Scientist: This site poses a mixed chemical problem: its strands and loops set several glutamates and an arginine among greasy side chains, so a binder has to cover the nonpolar patches without stranding a charge. The target is a DUF2283 domain-containing protein from Corynebacterium, or possibly one domain of it: MHLRYDAATDTALLSLSSAAASTTADMTVRCHVDSHGRILAVEIPHASQLLPAKNHRVKLTTGRRGMWTLTNTSGEILHEVVVRCPDTCDEQGRTFEAAWEGIPPGASREFPAPRVRGNTAESLPHAEVAYLLQPRWEHHLEKMAWEQE

The starting binder is an antibody Fv: VH: EVQLQESGPSLVKPSQTLSLTCSVTGDSVTRRAWSWIRKFPGNKLEYMGYIFSNGYINYHPSLKSRISITRDTSKNQYYLQLNSVTTEDTATYYCASLDGAVWGAGTTVTVSS VL: DIVLTQSPATLSVTPGDSVSLSCRASQSIGFDVHWYQQKSHESPRLLIKYASTLESGIPSRFSGSGSGTDFTLSINSVETEDFGMYFCQQLQSNPYTFGGGTKLEIK

In silico complex, binder last:
């Protein structure tokens, strides 16, 4: 994350990635300010969709037909791993959920692919993967679309 | 330092409900996953079930019809309820962290008329 | 249910000996094995996580190896405090299961 100031335009640019921009867009954000109107923080809505993903500890891929694979790509044991797909449901309308006590470094877990509610051909579900890390049992949440191999 | 302590009756009559409490100190009962494990006479260990920090629960399939694991955040405790007990449920019951790193001292429960 | 078979049932050794304890699974469980020690009148103590990861605070004379169906706990130069029961546990699939144990006793 890098902040650059251009004195000629009196503009600050916050760069979140080294990737070249393909276009520009205007959007509204909430700024938190001090008593003098100086910006203290910028609140970005839909952050998981708009901000560059940091390096993830998990990767979600399609495997065999009808099966998804969650892989721990980190060097840590991931504990209390839960995959949820809020935009999907089982035949009883319940949100999809798969869970494991832990996933050691480099290991994978397979589970049946959740059904996509509403559009089977054009919607890709977003998955939420929660886990804990030792020694403090810190809660971590990764939001992702699944990837094809 | 996290510590676990089991409490409950040492004697339960057949067909009754066994209720045990695990008191958690040194950490929140919602910070990580907790489990119930029992050791039968003859040193056979059985994993009864567990509850994740987020409330996800798993039960041993042979117990699923009569087991319940719950927790109370305000008391910092989690509980085992086992319905319709028989003499075959006589065991030492342990509470433990799911990863196996922390165990209570165990409480021996005898099911006898 | 996945059955874990531990052998030998009893192992008699002299302090200073190096030993290996076996755990065999009825089907492949990858690396999903924990090892525990339980001494008389004590609770189980976690030694090894996921086949080979030493738990914090466990002496380095303990080590674990294996994958698939065959797993080994090794103790290099057994000390007097190491005598007791040793259990393996699988975490590949529910219900999680334990082996029958190996008793390590003084010769």
């Amino acid at each position: 994350m890098h902040l650059r100031y251009d004195a000629a335009t009196d503009t600050a640019l916050l760069s979140l990635s080294s990737a070249a921009a393909s276009t520009t867009a205007d959007m509204t954000v909430r700024c938190h300010v001090d008593s003098h109107g100086r910006i203290l923080a910028v609140e970005i809505p839909h952050a998981s969709q708009l901000l560059p993903a940091k390096n993830h500890r998990v990767k979600l891929t399609t495997g065999r037909r009808g099966m998804w694979t969650l892989t721990n790509t980190s060097g840590e044991i991931l504990h209390e791993v839960v995959v949820r797909c809020p935009d999907t449901c089982d035949e009883q309308g319940r949100t999809f959920e798969a869970a494991w006590e832990g996933i050691p470094p480099g290991a994978s877990r397979e589970f049946p692919a959740p059904r996509v509610r509403g559009n089977t051909a054009e919607s890709l579900p977003h998955a939420e993967v929660a886990y804990l890390l030792q020694p403090r049992w810190e809660h971590h949440l990764e939001k992702m679309a699944w990837e094809q191999e | 330092e996290v510590q676990l302590q089991e409490s409950g009756p040492s004697l339960v009559k057949p067909s009754q409900t066994l209720s045990l409490t695990c008191s958690v100190t040194g950490d929140s009962v919602t910070r990580r996953a907790w489990s119930w494990i029992r050791k039968f006479p003859g040193n056979k260990l059985e994993y009864m079930g567990y509850i994740f920090s987020n409330g996800y629960i798993n039960y041993h399939p042979s117990l699923k019809s009569r087991i319940s694991i719950t927790r109370d955040t305000s008391k910092n405790q989690y509980y085992l309820q086992l319905n319709s007990v028989t003499t075959e449920d006589t065991a030492t019951y342990y509470c433990a962290s799911l990863d196996g790193a922390v165990w209570g001292a165990g409480t021996t429960v005898t099911v006898s008329s | 249910d996945i059955v874990l078979t531990q052998s030998p049932a009893t192992l008699s050794v002299t302090p200073g000996d190096s030993v290996s304890l076996s755990c065999r699974a009825s089907q492949s469980i990858g690396f999903d094995v924990h090892w525990y020690q339980q001494k008389s009148h004590e609770s189980p103590r976690l030694l090894i996580k996921y086949a080979s990861t030493l738990e914090s605070g466990i002496p380095s004379r303990f080590s674990g190896s294996g994958s698939g169906t065959d797993f080994t706990l090794s103790i290099n130069s057994v000390e007097t405090e190491d005598f007791g029961m040793y259990f393996c546990q699988q975490l590949q699939s529910n219900p999680y299961t334990f082996g029958g144990g190996t008793k390590l006793e003084i010769k």

Colleague: All the structures and binding effects here are inferred by computation, not observed. HC and LC mark the binder's heavy and light chains, each numbered sequentially, and residues without either label belong to the target.

Scientist: HC Arg32, in CDR-H1, rests against Trp137. Would histidine in its place strengthen the grip?

Colleague: No, the predicted grip weakens. Histidine still meets Trp137, but HC Arg31 and HC Asp99 lose touch with it, and LC Lys49 loses its hydrogen bond to Gln134. Arginine's length and charge may help organize this corner.

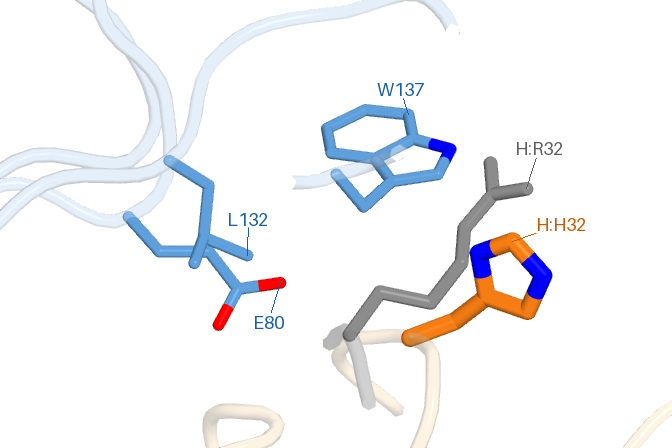
Histidine in place of HC Arg32 near Glu80, Leu132 and Trp137, with the old side chain gray, the new one orange and the target's residues blue. In every panel, a dashed line is a polar contact in that particular model; a bond that most other predictions lack is treated as absent in the text.

Scientist: LC Tyr50, in CDR-L2, lies against Ile77, Gly102 and Pro104 and hydrogen-bonds to Glu101. How does threonine in its place rate?

Colleague: Very harmful, most likely. The prediction no longer settles on a bound arrangement. Threonine is probably too short to cover those loop residues or reach the glutamate.

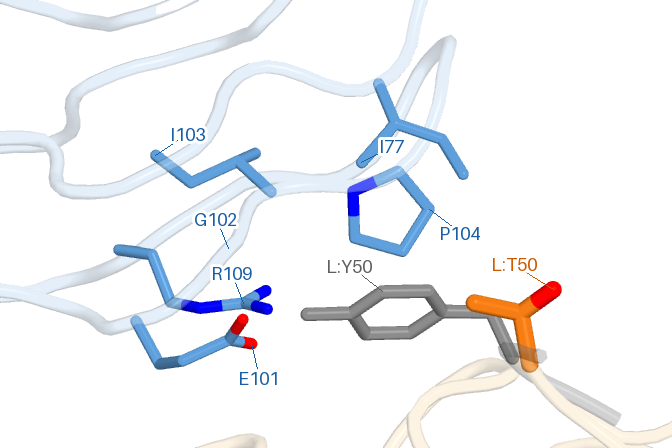
Threonine in place of LC Tyr50, with Ile77, Glu101, Gly102 and Pro104.

Scientist: LC Leu91, in CDR-L3, touches Glu101. Does glutamate in place of the leucine compromise binding?

Colleague: Yes, the predictions say it does. The mutant puts one acid beside another. LC Lys49 forms a salt bridge with Glu101 but gives up Gln134, and LC Tyr50 slips off Gly102. Charge repulsion plausibly contributes.

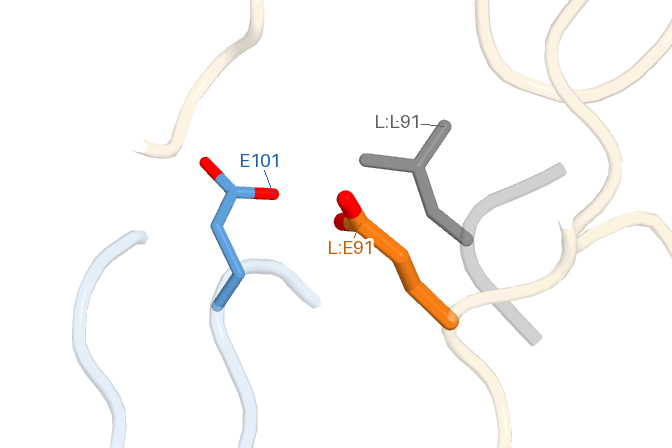
Glutamate in place of LC Leu91, with Glu101.

Scientist: HC Ser53, in CDR-H2, hydrogen-bonds to Glu80 through both backbone and side chain. What is the net effect of glutamate in place of that serine?

Colleague: A large predicted loss, with no dependable placement on the target. A small hydroxyl that can donate to Glu80 becomes a longer acid that probably repels it.

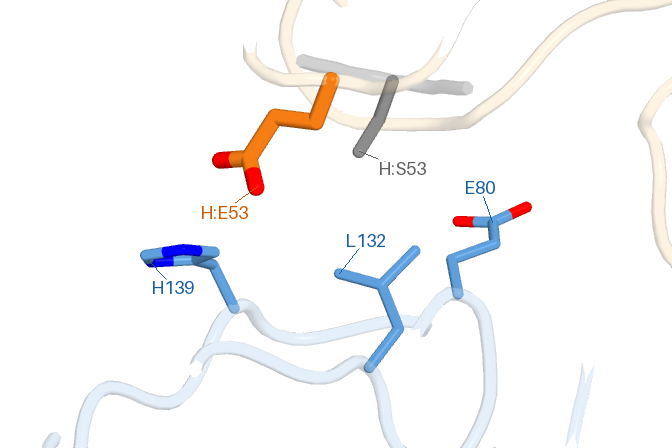
Glutamate in place of HC Ser53, with Glu80, Leu132 and His139.

Scientist: HC Phe52, also in CDR-H2, contacts Glu80, Val82, Ala99, Trp100 and Glu101. Would leucine in its place tighten the hold?

Colleague: No, predicted binding stays roughly where it was, and phenylalanine remains. Leucine only grazes Val82 and Ala99, while HC Arg31 gains a hydrogen bond to the Arg136 backbone and LC Thr53 meets Ile77. Those gains may offset the lost ring.

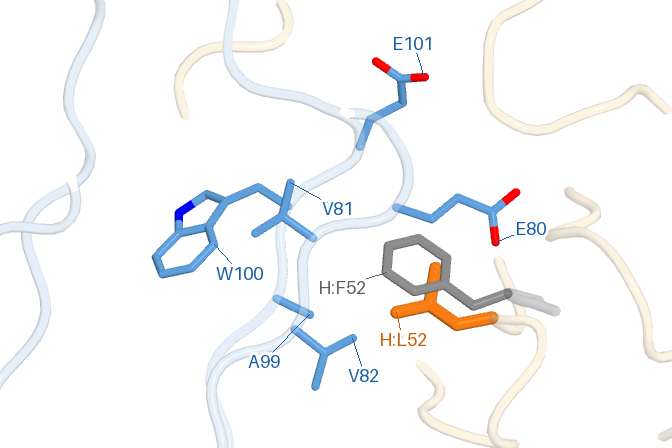
Leucine in place of HC Phe52, with Glu80, Val82, Ala99, Trp100 and Glu101.

Scientist: Back to LC Tyr50, with its loop contacts and its bond to Glu101. How would you rate histidine in its place?

Colleague: Harmful, most likely. Of tyrosine's partners, histidine keeps only Pro104, and the LC Lys49 bond to Gln134 goes too. A smaller ring seems to do only part of the job.

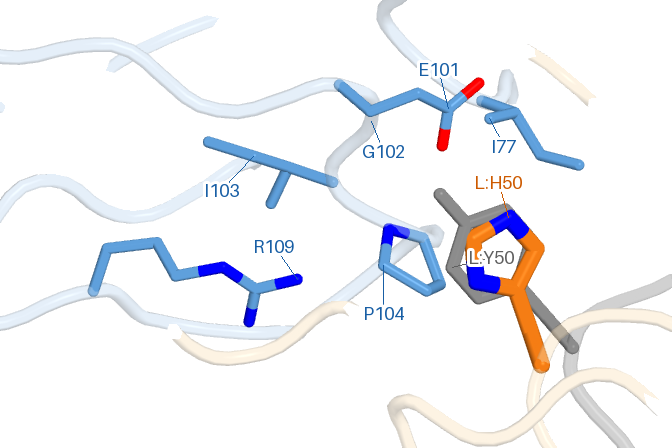
Histidine in place of LC Tyr50, with Ile77, Glu101, Gly102 and Pro104.

Scientist: HC Tyr56, in CDR-H2, sits against Ala99. Does phenylalanine in its place compromise binding?

Colleague: No, it about matches the working design in the predictions and isn't adopted. The ring still meets Ala99, so the hydroxyl appears to add little in this setting.

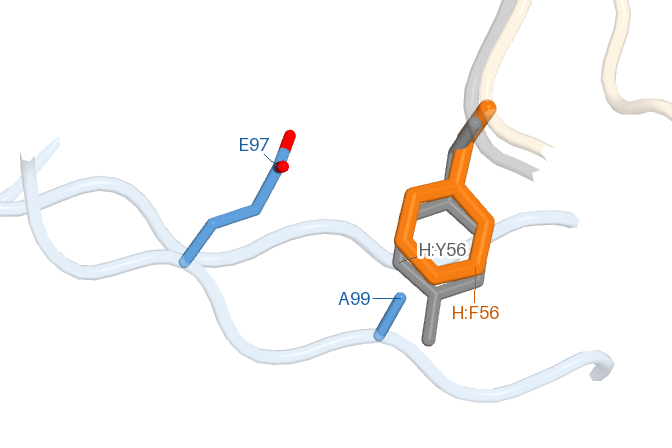
Phenylalanine in place of HC Tyr56, with Glu97 and Ala99.

Scientist: LC Asp32, in CDR-L1, forms a salt bridge with Arg109. What is the net effect of threonine in place of the aspartate?

Colleague: A large loss in predicted binding, and the modelled complex becomes uncertain. Neutral threonine cannot make that salt bridge, which may be an anchor for the light chain.

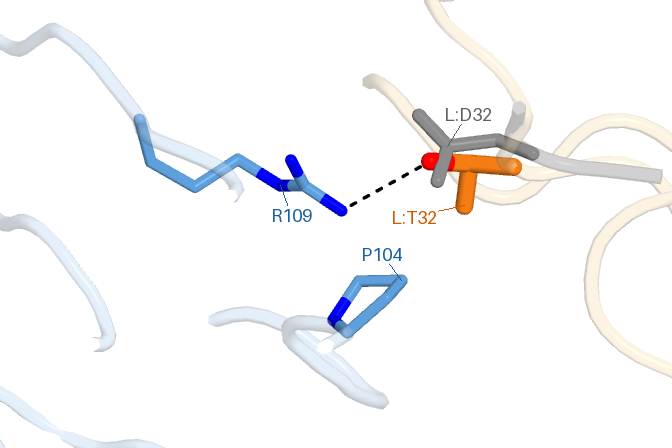
Threonine in place of LC Asp32, with Pro104 and Arg109.

Scientist: Would asparagine in place of LC Tyr50, against Ile77, Glu101, Gly102 and Pro104, strengthen the grip?

Colleague: No, the predicted grip is far weaker, with no clear way of docking. Asparagine can hydrogen-bond but lacks a broad, flat face. Since histidine suffers less than either threonine or asparagine, ring surface probably matters.

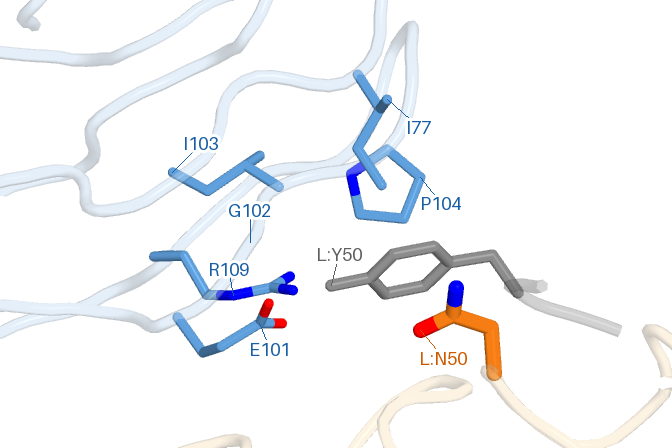
Asparagine in place of LC Tyr50, with Ile77, Glu101, Gly102 and Pro104.

Scientist: HC Ala33, in CDR-H1, touches Glu80 and hydrogen-bonds to it through the backbone. Rate serine in place of that alanine.

Colleague: Beneficial, most likely, and this mutant becomes the working design. Serine keeps the backbone bond and adds one from its hydroxyl. HC Arg32 gains a salt bridge to Glu80, and LC Lys49 engages His79, though HC Ser53 lets go of Glu80. The extra donor seems to help CDR-H1 enclose the carboxylate.

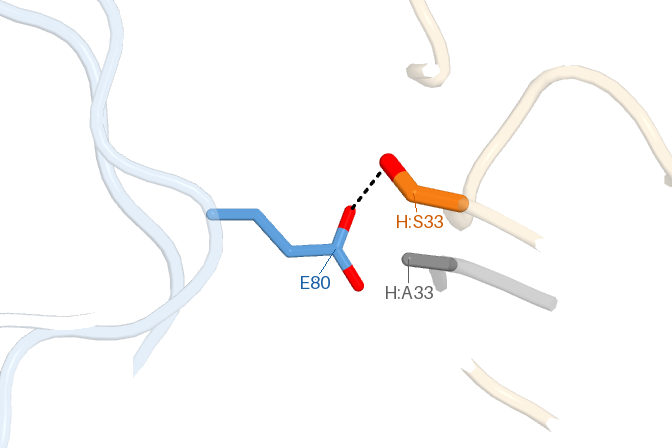
Serine in place of HC Ala33, with Glu80.

Scientist: With that serine carried forward, does arginine in place of LC Leu91, which touches Glu101, compromise binding?

Colleague: Yes, severely, by prediction. Arginine does form a salt bridge with Glu101, but HC Arg32 loses its bridge as Glu80 returns to HC Ser53. HC Phe52 also leaves Trp100, and HC Asp99 leaves Trp137. Both charges fare badly here, so the position may suit a compact, uncharged side chain.

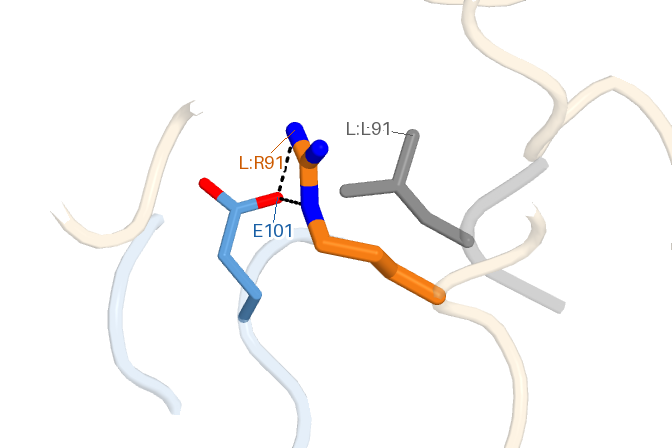
Arginine in place of LC Leu91, with Glu101.

Scientist: What is the net effect of glutamate in place of LC Asp32, the salt-bridge partner of Arg109?

Colleague: A large predicted loss, leaving the binder's position unresolved. The charge is unchanged, so the extra methylene presumably misplaces the carboxylate or crowds the site. Taken with threonine, this suggests that both charge and length count.

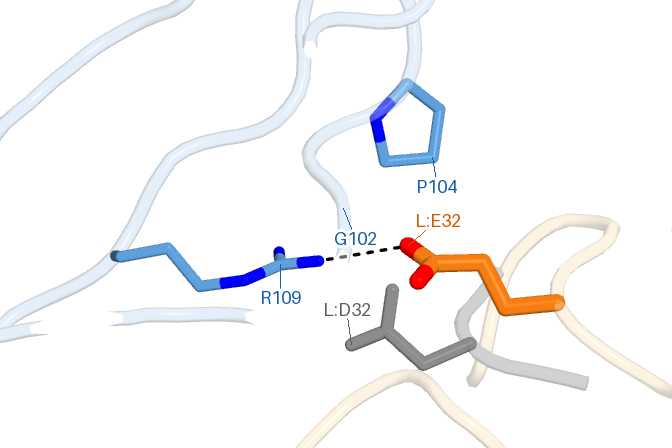
Glutamate in place of LC Asp32, with Gly102, Pro104 and Arg109.

Scientist: LC Lys49, a framework residue, lies along Ile77 and His79 and hydrogen-bonds to His79 and Gln134. Would threonine in its place improve the hold?

Colleague: No, the predicted hold weakens sharply, and no reliable complex emerges. Lysine offers a long nonpolar stem with a charged donor at the tip, and threonine probably cannot reach the same partners.

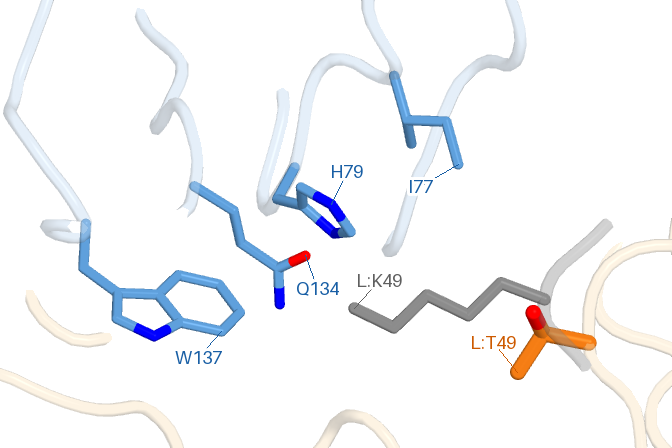
Threonine in place of LC Lys49, with Ile77, His79, Gln134 and Trp137.

Scientist: HC Tyr56 still rests on Ala99. How does phenylalanine in its place rate in the current working design?

Colleague: Beneficial, most likely, and it joins HC Ser33 in the working design. The ring now lies against Glu97, and HC Asn54 meets Val82. Meanwhile HC Phe52 leaves Glu80 and Val82, and HC Asp99 comes close to the like-charged Glu101. These mixed shifts don't clearly explain the gain. The same edit is neutral alongside HC Ala33, so its value appears to depend on context.

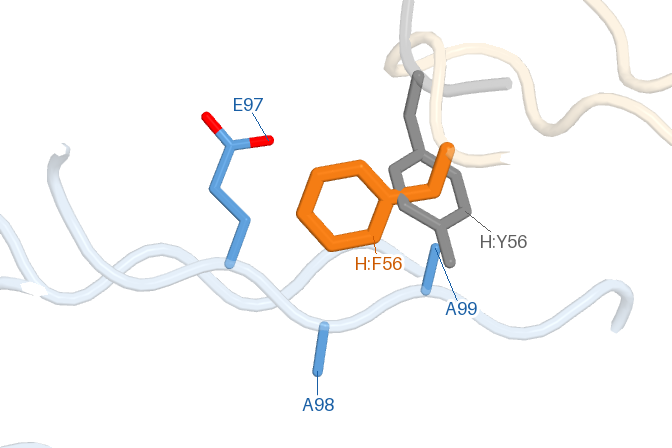
Phenylalanine in place of HC Tyr56, with Glu97, Ala98 and Ala99.

Scientist: HC Asp99, in CDR-H3, now touches Glu101, acid against acid. Does methionine in place of the aspartate compromise binding?

Colleague: Yes, the predicted damage is large. Methionine removes the like-charge pairing and touches His79, Glu101 and Trp137, while HC Arg32 loses some contact with Glu80. The contacts don't account for so large a drop. Aspartate might help shape the short CDR-H3 loop.

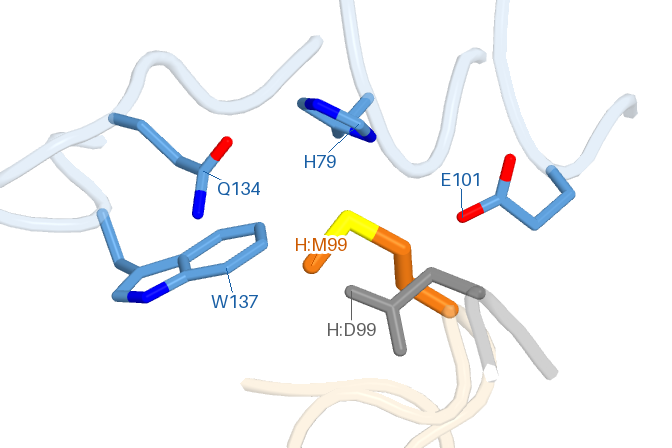
Methionine in place of HC Asp99, with His79, Glu101, Gln134 and Trp137.

Scientist: LC Gln92, in CDR-L3, has no lasting contact with the target. What is the net effect of arginine in its place?

Colleague: Essentially none is predicted, so glutamine stays. The new arginine comes near Arg109, but at the rim of the interface, water may screen the repulsion.

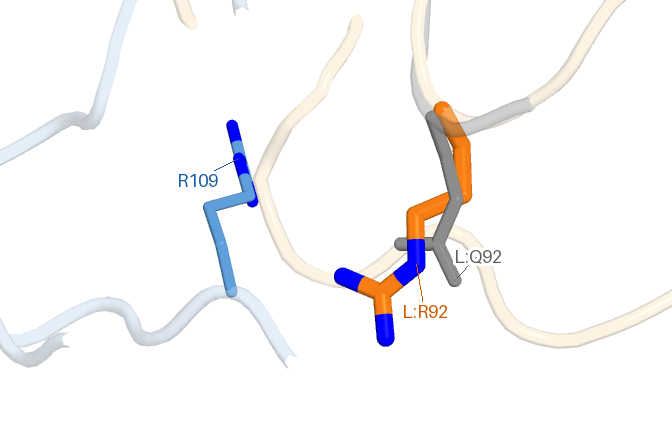
Arginine in place of LC Gln92, with Arg109.

Scientist: HC Asn54, in CDR-H2, touches Val82 and hydrogen-bonds to Glu97. Would serine in its place strengthen the grip?

Colleague: No, it is predicted to weaken it. Serine keeps a bond to Glu97 but misses Val82, and HC Phe56 comes off Glu97. Asparagine's extra bulk probably helps seat this loop.

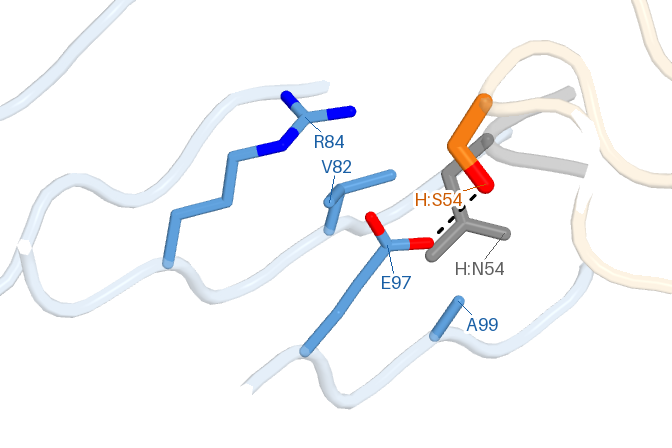
Serine in place of HC Asn54, with Val82, Arg84, Glu97 and Ala99.

Scientist: Which design comes out best overall?

Colleague: The one with serine in place of HC Ala33 and phenylalanine in place of HC Tyr56. It is predicted to bind far better than the start, with a confidently modelled interface: VH: EVQLQESGPSLVKPSQTLSLTCSVTGDSVTRRSWSWIRKFPGNKLEYMGYIFSNGFINYHPSLKSRISITRDTSKNQYYLQLNSVTTEDTATYYCASLDGAVWGAGTTVTVSS VL: DIVLTQSPATLSVTPGDSVSLSCRASQSIGFDVHWYQQKSHESPRLLIKYASTLESGIPSRFSGSGSGTDFTLSINSVETEDFGMYFCQQLQSNPYTFGGGTKLEIK

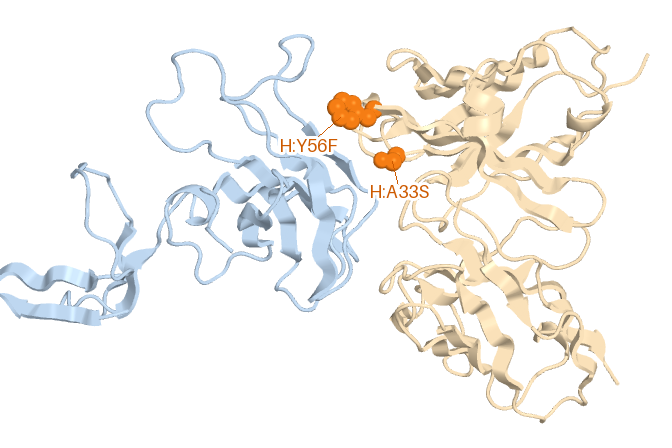
The whole final complex, with the target pale blue, the binder pale orange and the side chains that differ from the start as orange spheres.

Scientist: So what does this target want from a binder?

Colleague: On the heavy chain, the predictions favor donors and positive charge around Glu80, from HC Ser33 and HC Arg32, with the arginine also covering Trp137. Along Val82 and Glu97 they favor HC Asn54 and, once HC Ser33 is present, HC Phe56. On the light chain they favor the large ring and hydroxyl of LC Tyr50 over Glu101 and the adjoining loops, the short acid LC Asp32 opposite Arg109, and the long reach of LC Lys49 to Ile77 and Gln134.

There is some predicted latitude at HC Phe52, for leucine, and at LC Gln92, for arginine. The predictions argue against shrinking LC Tyr50 or LC Lys49, lengthening or neutralizing LC Asp32, and putting an acid in place of HC Ser53 or either charge in place of LC Leu91. They also favor keeping HC Asp99 over methionine, despite its acidic neighbor. Here, adding a salt bridge or removing a repulsion is not enough to improve predicted binding, and each edit has to be judged with the rest of the interface.